Substitutions in an antibody Fv against a Eubacteriales Fe-S oxidoreductase

The starting design was an antibody Fv that sat against an Fe-S oxidoreductase from Eubacteriales, using all three heavy-chain CDR loops along with CDR-L1 and CDR-L3. All structures and binding outcomes here were estimated by computation, and none was measured.

Target sequence: MEPNLEKMMTMNINITQKAMNFLQKAKKNKLYIKRVVVTQCCIPLSTPPAVRKGSPRKLENFYEFNVEGITVYYDRDLIRKSELTIDTQKQGFSERLMISDWIIRY

Starting design: VH: QVQLVQSGAEVKKPGSSVKVSCKASGYTLDNPNAHWVRQAPGQGLEWMGIIDITDGLPYYNQRFKGRVTITADESTSTAYMELSSLRSEDTAVYYCARQPDGEEYLAYWGQGTLVTVSS VL: DIVMTQTPLSLSVTPGQPASISCRSSQSLVDENGETQLHWYLQKPGQSPQLLIYKASDRASGVPDRFSGSGSGTDFTLKISRVEAEDVGVYYCMQSLEFPWTFGQGTKLEIK

Co-folded model of the target and the binder:
Amino acid sequence: MEPNLEKMMTMNINITQKAMNFLQKAKKNKLYIKRVVVTQCCIPLSTPPAVRKGSPRKLENFYEFNVEGITVYYDRDLIRKSELTIDTQKQGFSERLMISDWIIRY
Amino acid sequence: QVQLVQSGAEVKKPGSSVKVSCKASGYTLDNPNAHWVRQAPGQGLEWMGIIDITDGLPYYNQRFKGRVTITADESTSTAYMELSSLRSEDTAVYYCARQPDGEEYLAYWGQGTLVTVSS
Amino acid sequence: DIVMTQTPLSLSVTPGQPASISCRSSQSLVDENGETQLHWYLQKPGQSPQLLIYKASDRASGVPDRFSGSGSGTDFTLKISRVEAEDVGVYYCMQSLEFPWTFGQGTKLEIK
């Protein structure tokens, strides 16, 4: 019996007002959460995924959620979280989307 | 309506320094980044550097590292560019420019400040 | 540094005729969000530069629809479908993908 996709959608995804405002200003209603990939081993498990506005190139690699009118694509290769929060932070001279509460328990 | 007002034209001797100001007035800009761009007479545009006016941290084009200092006063929404050890090749119009919120291009430009370096 | 190369450096156009300006970058200008960080400016005689086109193809507020931008990756074009007298000036492309931000050499447009 194949897993029910609705069970995979039990993640509680929060989008802060700051992130909602960022998306509105950018005229985007979609974002995706993508596993960080590097050529070397030894990325700390605590490394947060990348969050990018818009749609990923290969939708089949992502779960889809709808949060307050925002489509959220979540990389199937990421661990499942019961809750996560999408916010913004300054990175260099740019404001960027990010996950503010990425915590990995062992 | 966003308006960037720069300080007036300056005539300087070689070896001296100049400090140009740029004040944002009118409509408030949410993007904190201020840029400096110069243009020598009859020449193209050259990007000099950027500052975030809220934390005061600049980044410089390496061509100017050591001679250019970019600063800001957040309380007055003013950016400054100081160029030291002036040479005749530094004769140019110096522009400040600002980004719209959430974007990476220069939508708002000051009127320009002519700096003439002659002996 | 990303090198931006414009051609031609100068052109004379009869009023009402089209004009086309090319800009080539030394590397792709597509960012991590799939947006193209290539912008066009016009500097009219005695004026500050003004934004014409942003992100390769989007017109800035107040820019007439006779101006259009196209291209992707490393090759970009600004077109004016019918040149008017007020279009005289120097046109610059600029990349904002990485610091230092860099401009093309400029293309001077004159009326015949």

Binder residues carry H: for the heavy chain or L: for the light chain, and residues without a prefix belong to the target. Numbering runs sequentially along each chain.

In the starting complex, the target's loop residue Phe93 lay among H:Asn33, H:Ile50, H:Asp52, H:Tyr59 and L:Phe99, while H:Glu104 hydrogen-bonded to Ser94. Salt bridges joined H:Asp52 and H:Asp55 to Lys90, H:Asp30 and H:Asp101 to Lys25, and L:Glu32 to Arg96. L:Asn33 rested against Lys53. Each round made one substitution in the reference, meaning the best design so far, and was judged against it.

Round 1 tried H:Ile50Thr in CDR-H2, which the model rated less likely to bind. The isoleucine had pressed against the ring of Phe93, and the variant could not be placed reliably on the target. Threonine is smaller and more polar, so it probably offered the ring a poorer hydrophobic surface.

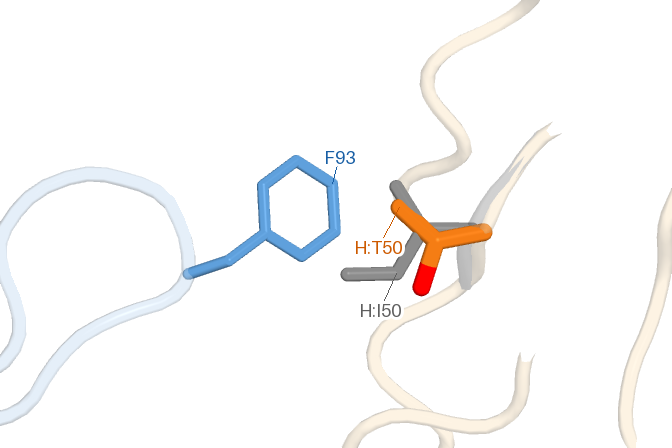
H:Ile50Thr beside Phe93, overlaid on the reference pose, with the old side chain in gray, the new one in orange and the target in blue. Dashes in these pictures mark polar contacts in a single prediction; the discussion ignores those that don't recur across predictions.

In round 2, H:Asp55Tyr in CDR-H2 lowered the predicted likelihood of binding. The aspartate had formed a salt bridge with Lys90, on a target strand. No dependable structure emerged, but a neutral, bulky tyrosine cannot supply that charge pairing, which may explain the drop.

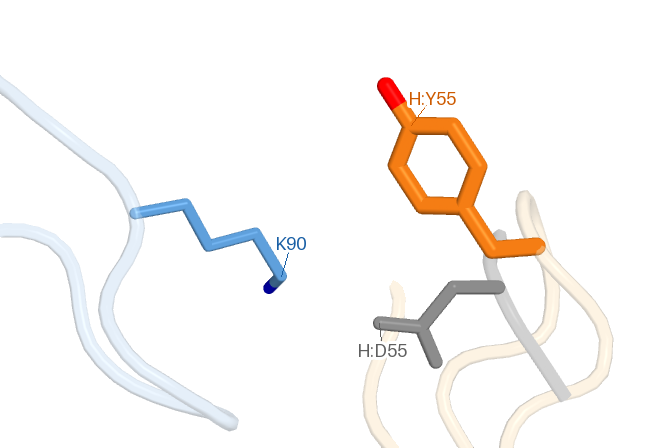
H:Asp55Tyr with the target's Lys90.

Round 3 put H:Asp55Leu at the same position, and this too was less likely to bind, by the model. Its contacts were uncertain. Leucine is much closer to aspartate in size and shape, so the two results together suggested that losing the charge near Lys90 mattered more than gaining bulk.

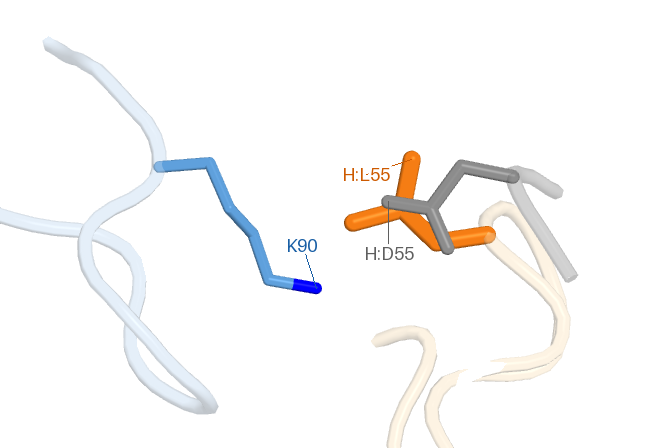
H:Asp55Leu with the target's Lys90.

With H:Asn33Leu in CDR-H1, round 4 gave a design predicted to be less likely to bind. The asparagine had both touched Phe93 and hydrogen-bonded to its backbone. The variant's position was unresolved, but leucine has a similar outline without the amide, making the hydrogen bond a plausible loss.

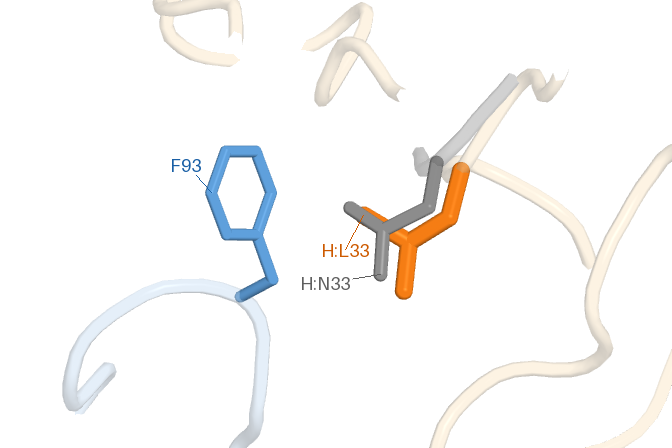
H:Asn33Leu near Phe93, superimposed on the reference pose.

Round 5, H:Asp52Thr in CDR-H2, made binding far less likely in the model. The aspartate had lain against both Lys90 and Phe93 and formed a salt bridge with the lysine. No trustworthy pose was obtained. A neutral, beta-branched threonine may have upset the charge pairing and the fit together.

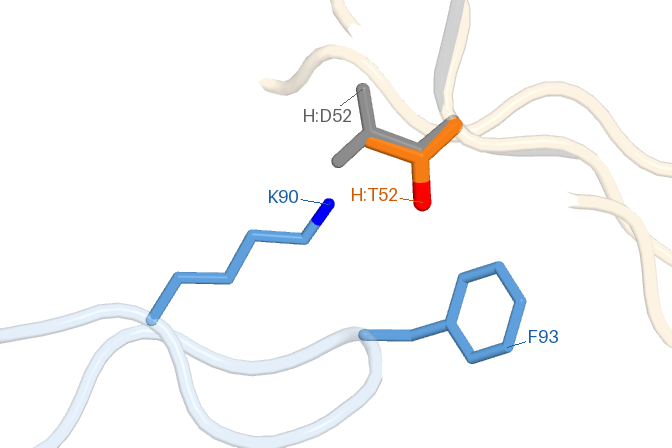
H:Asp52Thr with Lys90 and Phe93, overlaid on the reference pose.

Round 6 introduced H:Glu104Asp in CDR-H3, and the model judged it less likely to bind. The glutamate had hydrogen-bonded to Ser94, whereas the new contacts could not be established. Aspartate keeps the charge but is one carbon shorter, so reach was the probable problem.

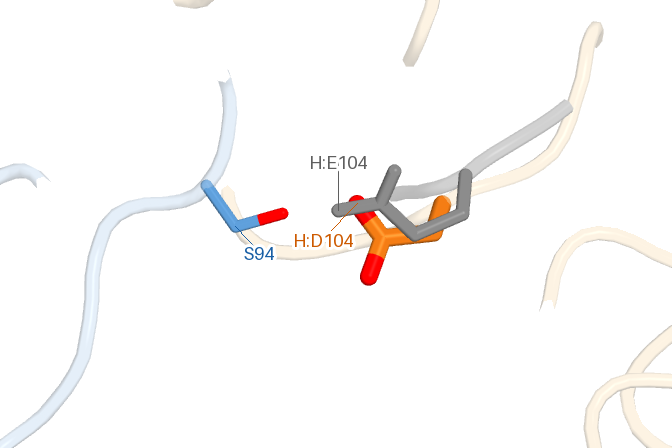
H:Glu104Asp beside the target's Ser94.

In round 7, L:Phe99Met in CDR-L3 reduced the modelled chance of binding. The binder's phenylalanine had sat against Phe93, and the variant had no clear placement. Methionine is also hydrophobic, but its flexible chain may be a poorer partner for an aromatic ring than another flat ring.

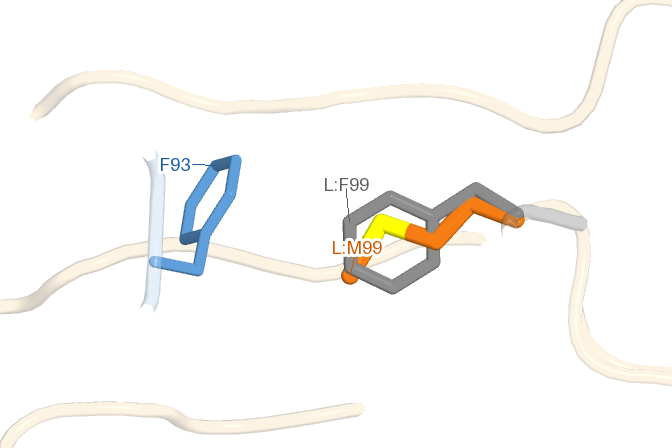
L:Phe99Met next to Phe93, laid onto the reference pose.

Round 8 tested H:Ile50Glu, which came out less likely to bind in the prediction. The pose was uncertain, but the substitution would put a charge where isoleucine had met Phe93. Like the threonine result, this suggested a need for nonpolar surface there.

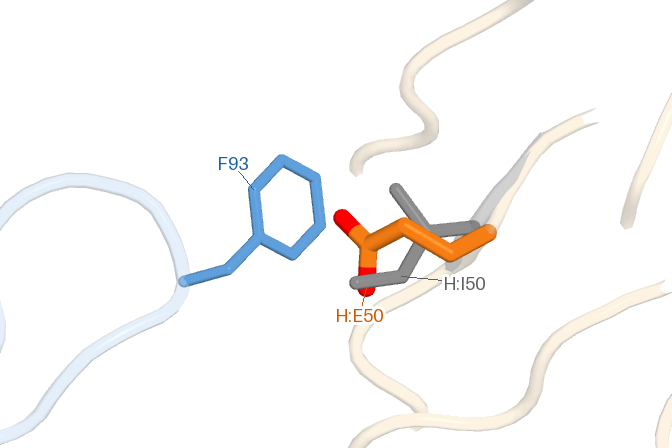
H:Ile50Glu near Phe93, overlaid on the reference pose.

H:Asp101Glu in CDR-H3, tried in round 9, was far less likely to bind according to the model. The aspartate had lain against Lys25, on a target helix, and paired with its charge. Glutamate could in principle do the same, and without a reliable structure the contacts did not explain so large a drop.

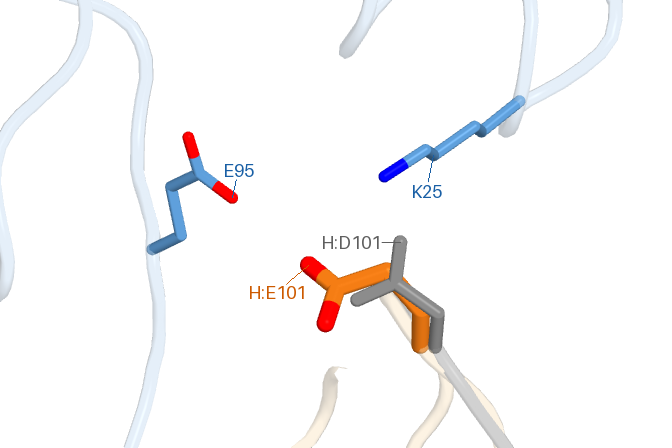
H:Asp101Glu with Lys25 and Glu95, superimposed on the reference pose.

Round 10 made H:Asn33Asp, and predicted binding became less likely. The complex was poorly defined. Aspartate nearly matches asparagine in shape but is charged and lacks a side-chain hydrogen-bond donor, which again pointed to the amide's bond with the Phe93 backbone.

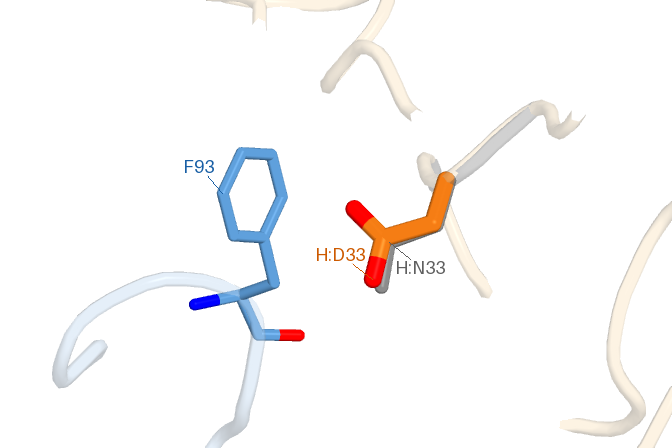
H:Asn33Asp beside Phe93, laid onto the reference pose.

In round 11, H:Asn33Ser left the design far less likely to bind, by the model. No firm contacts could be assigned. Serine can form hydrogen bonds, but it may have been too short either to reach the backbone of Phe93 or to fill the space beside it.

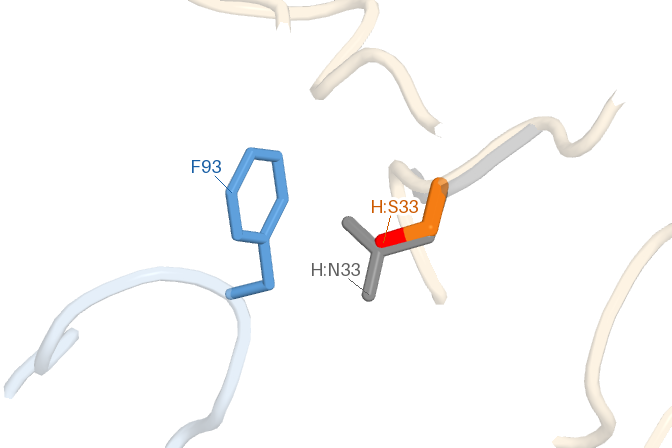
H:Asn33Ser near Phe93, overlaid on the reference pose.

Round 12 brought H:Glu104Met, with a large fall in the predicted likelihood of binding. The variant could not be positioned with confidence. Methionine has roughly the length of glutamate but no carboxylate to offer Ser94. Taken with round 6, this suggested that both length and polar tip mattered. The starting design remained the reference.

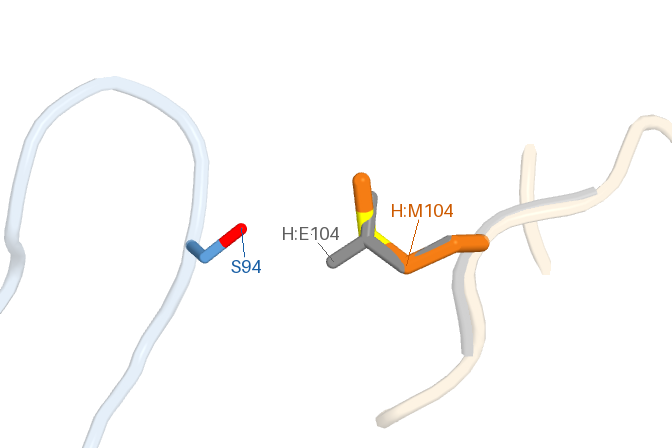
H:Glu104Met with Ser94, superimposed on the reference pose.

Round 13 tried L:Asn33Asp in CDR-L1, which the model rated more likely to bind. The asparagine had simply rested against Lys53, on a target strand. The aspartate kept that contact and added a salt bridge to the lysine and a hydrogen bond to its backbone. Matching the lysine's charge with little change in shape apparently outweighed the accompanying loss of the salt bridge between L:Glu32 and Arg96. This variant became the reference.

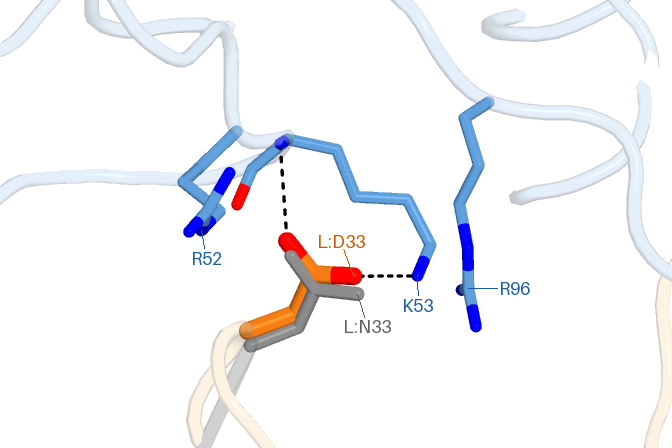
L:Asn33Asp with the target's Arg52, Lys53 and Arg96.

In round 14, L:Asp33Trp was predicted to be far less likely to bind than the new reference. It removed the carboxylate that had paired with Lys53, and no convincing pose was found. The large, neutral indole probably suited this basic patch poorly in both size and charge, and the aspartate stayed.

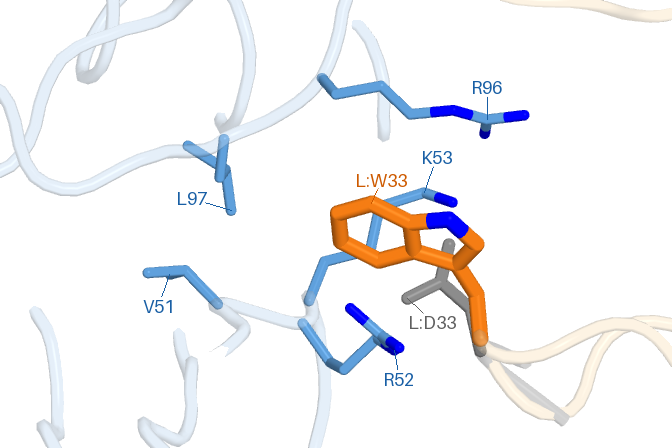
L:Asp33Trp with Val51, Arg52, Lys53, Arg96 and Leu97, overlaid on the reference pose.

Round 15, H:Gly102Val in CDR-H3, made binding far more likely in the model. The glycine had made no consistent contact, whereas valine nestled against the helical residues Phe22, Lys25 and Ala26. Its branched hydrocarbon side chain probably covered a nonpolar patch formed by the ring, the lysine's carbon chain and the alanine methyl, and it may also have stiffened the loop. Neighboring H:Asp101 no longer lay against Lys25. The valine was carried forward alongside L:Asp33.

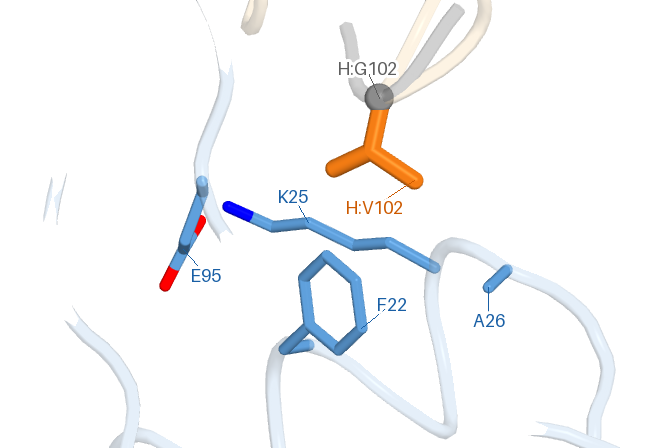
H:Gly102Val with the target's Phe22, Lys25, Ala26 and Glu95.

Round 16 tested H:Ile50Met on that reference, and the computed chance of binding fell sharply. Isoleucine had still been touching Phe93, but the methionine variant had no reliable placement. Since methionine is nonpolar too, the three substitutions here suggested that isoleucine's particular shape mattered as well as its hydrophobicity.

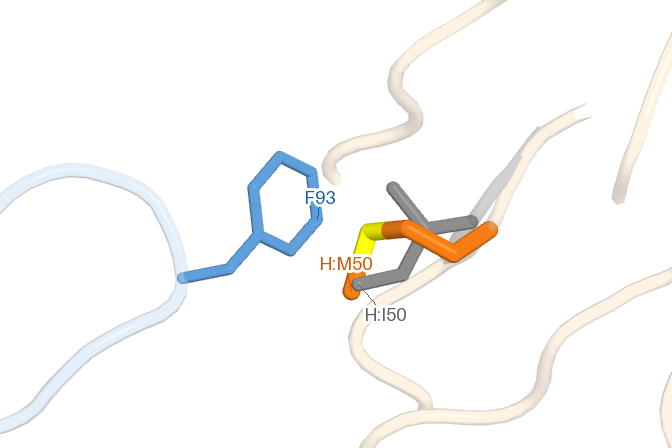
H:Ile50Met beside Phe93, laid onto the reference pose.

Round 17 introduced H:Asn33Met, which was less likely to bind, by the model. Methionine stayed in contact with Phe93 but lacked the hydrogen bond to its backbone. H:Asp30 regained a salt bridge to Lys25 that the reference had lost, without making up the difference. Together with the leucine, aspartate and serine results, this supported a specific role for the asparagine amide.

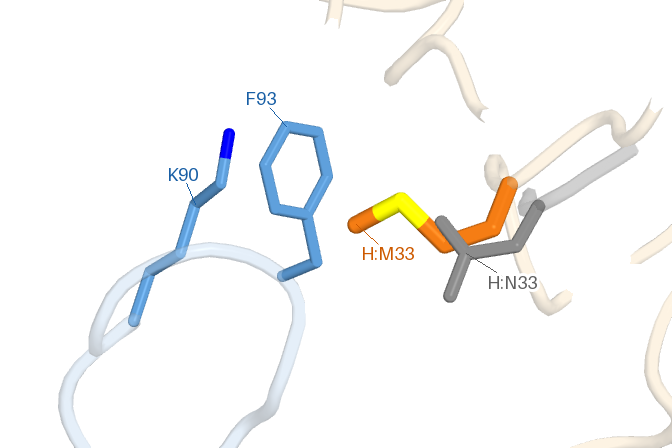
H:Asn33Met with the target's Lys90 and Phe93.

The best design overall was the round 15 variant, L:Asn33Asp + H:Gly102Val. The model rated it far more likely to bind than the start and predicted its interface with confidence.

Final design: VH: QVQLVQSGAEVKKPGSSVKVSCKASGYTLDNPNAHWVRQAPGQGLEWMGIIDITDGLPYYNQRFKGRVTITADESTSTAYMELSSLRSEDTAVYYCARQPDVEEYLAYWGQGTLVTVSS VL: DIVMTQTPLSLSVTPGQPASISCRSSQSLVDEDGETQLHWYLQKPGQSPQLLIYKASDRASGVPDRFSGSGSGTDFTLKISRVEAEDVGVYYCMQSLEFPWTFGQGTKLEIK

The original contacts with Phe93 and Ser94 persisted, as did the salt bridges to Lys90. CDR-L1 was more extensively engaged than at the start. L:Asp33 touched Arg52 as well as Lys53, and L:Glu35 formed salt bridges with Lys28 and Lys53. L:Glu32 paired with Arg96 again and also lay against Arg52, making a salt bridge and a backbone hydrogen bond there. H:Asp30 and H:Asp101 no longer made steady contacts.

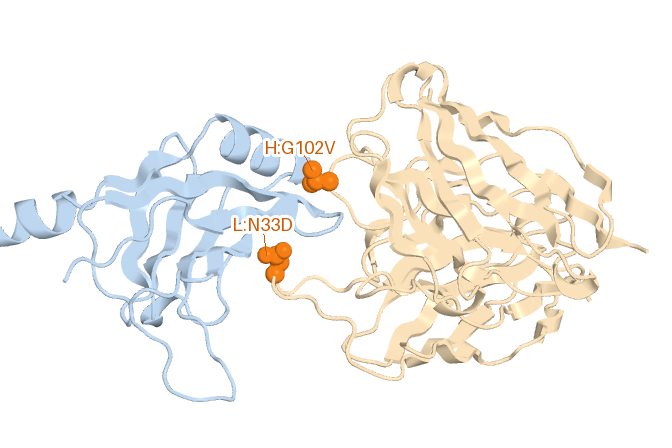
The whole final complex, with the target in pale blue, the binder in pale orange and the side chains from L:Asn33Asp + H:Gly102Val as orange spheres.

Against this target, the predictions favored a close-fitting pocket for Phe93, with branched, hydrophobic H:Ile50, aromatic L:Phe99 and an amide at H:Asn33 to bond with the backbone. H:Tyr59 also lined the pocket but was never varied. Around it, they favored acidic side chains facing basic ones, notably H:Asp52 and H:Asp55 at Lys90 and L:Asp33 at Lys53, along with the full reach of H:Glu104 toward Ser94. A compact hydrophobic side chain, H:Val102, suited the helical patch of Phe22, Lys25 and Ala26. The predictions argued against replacing those acids with neutral residues, or putting polar side chains or methionine in place of H:Ile50, or methionine in place of L:Phe99. Even exchanging aspartate and glutamate lowered the predicted likelihood of binding at both positions where it was tried.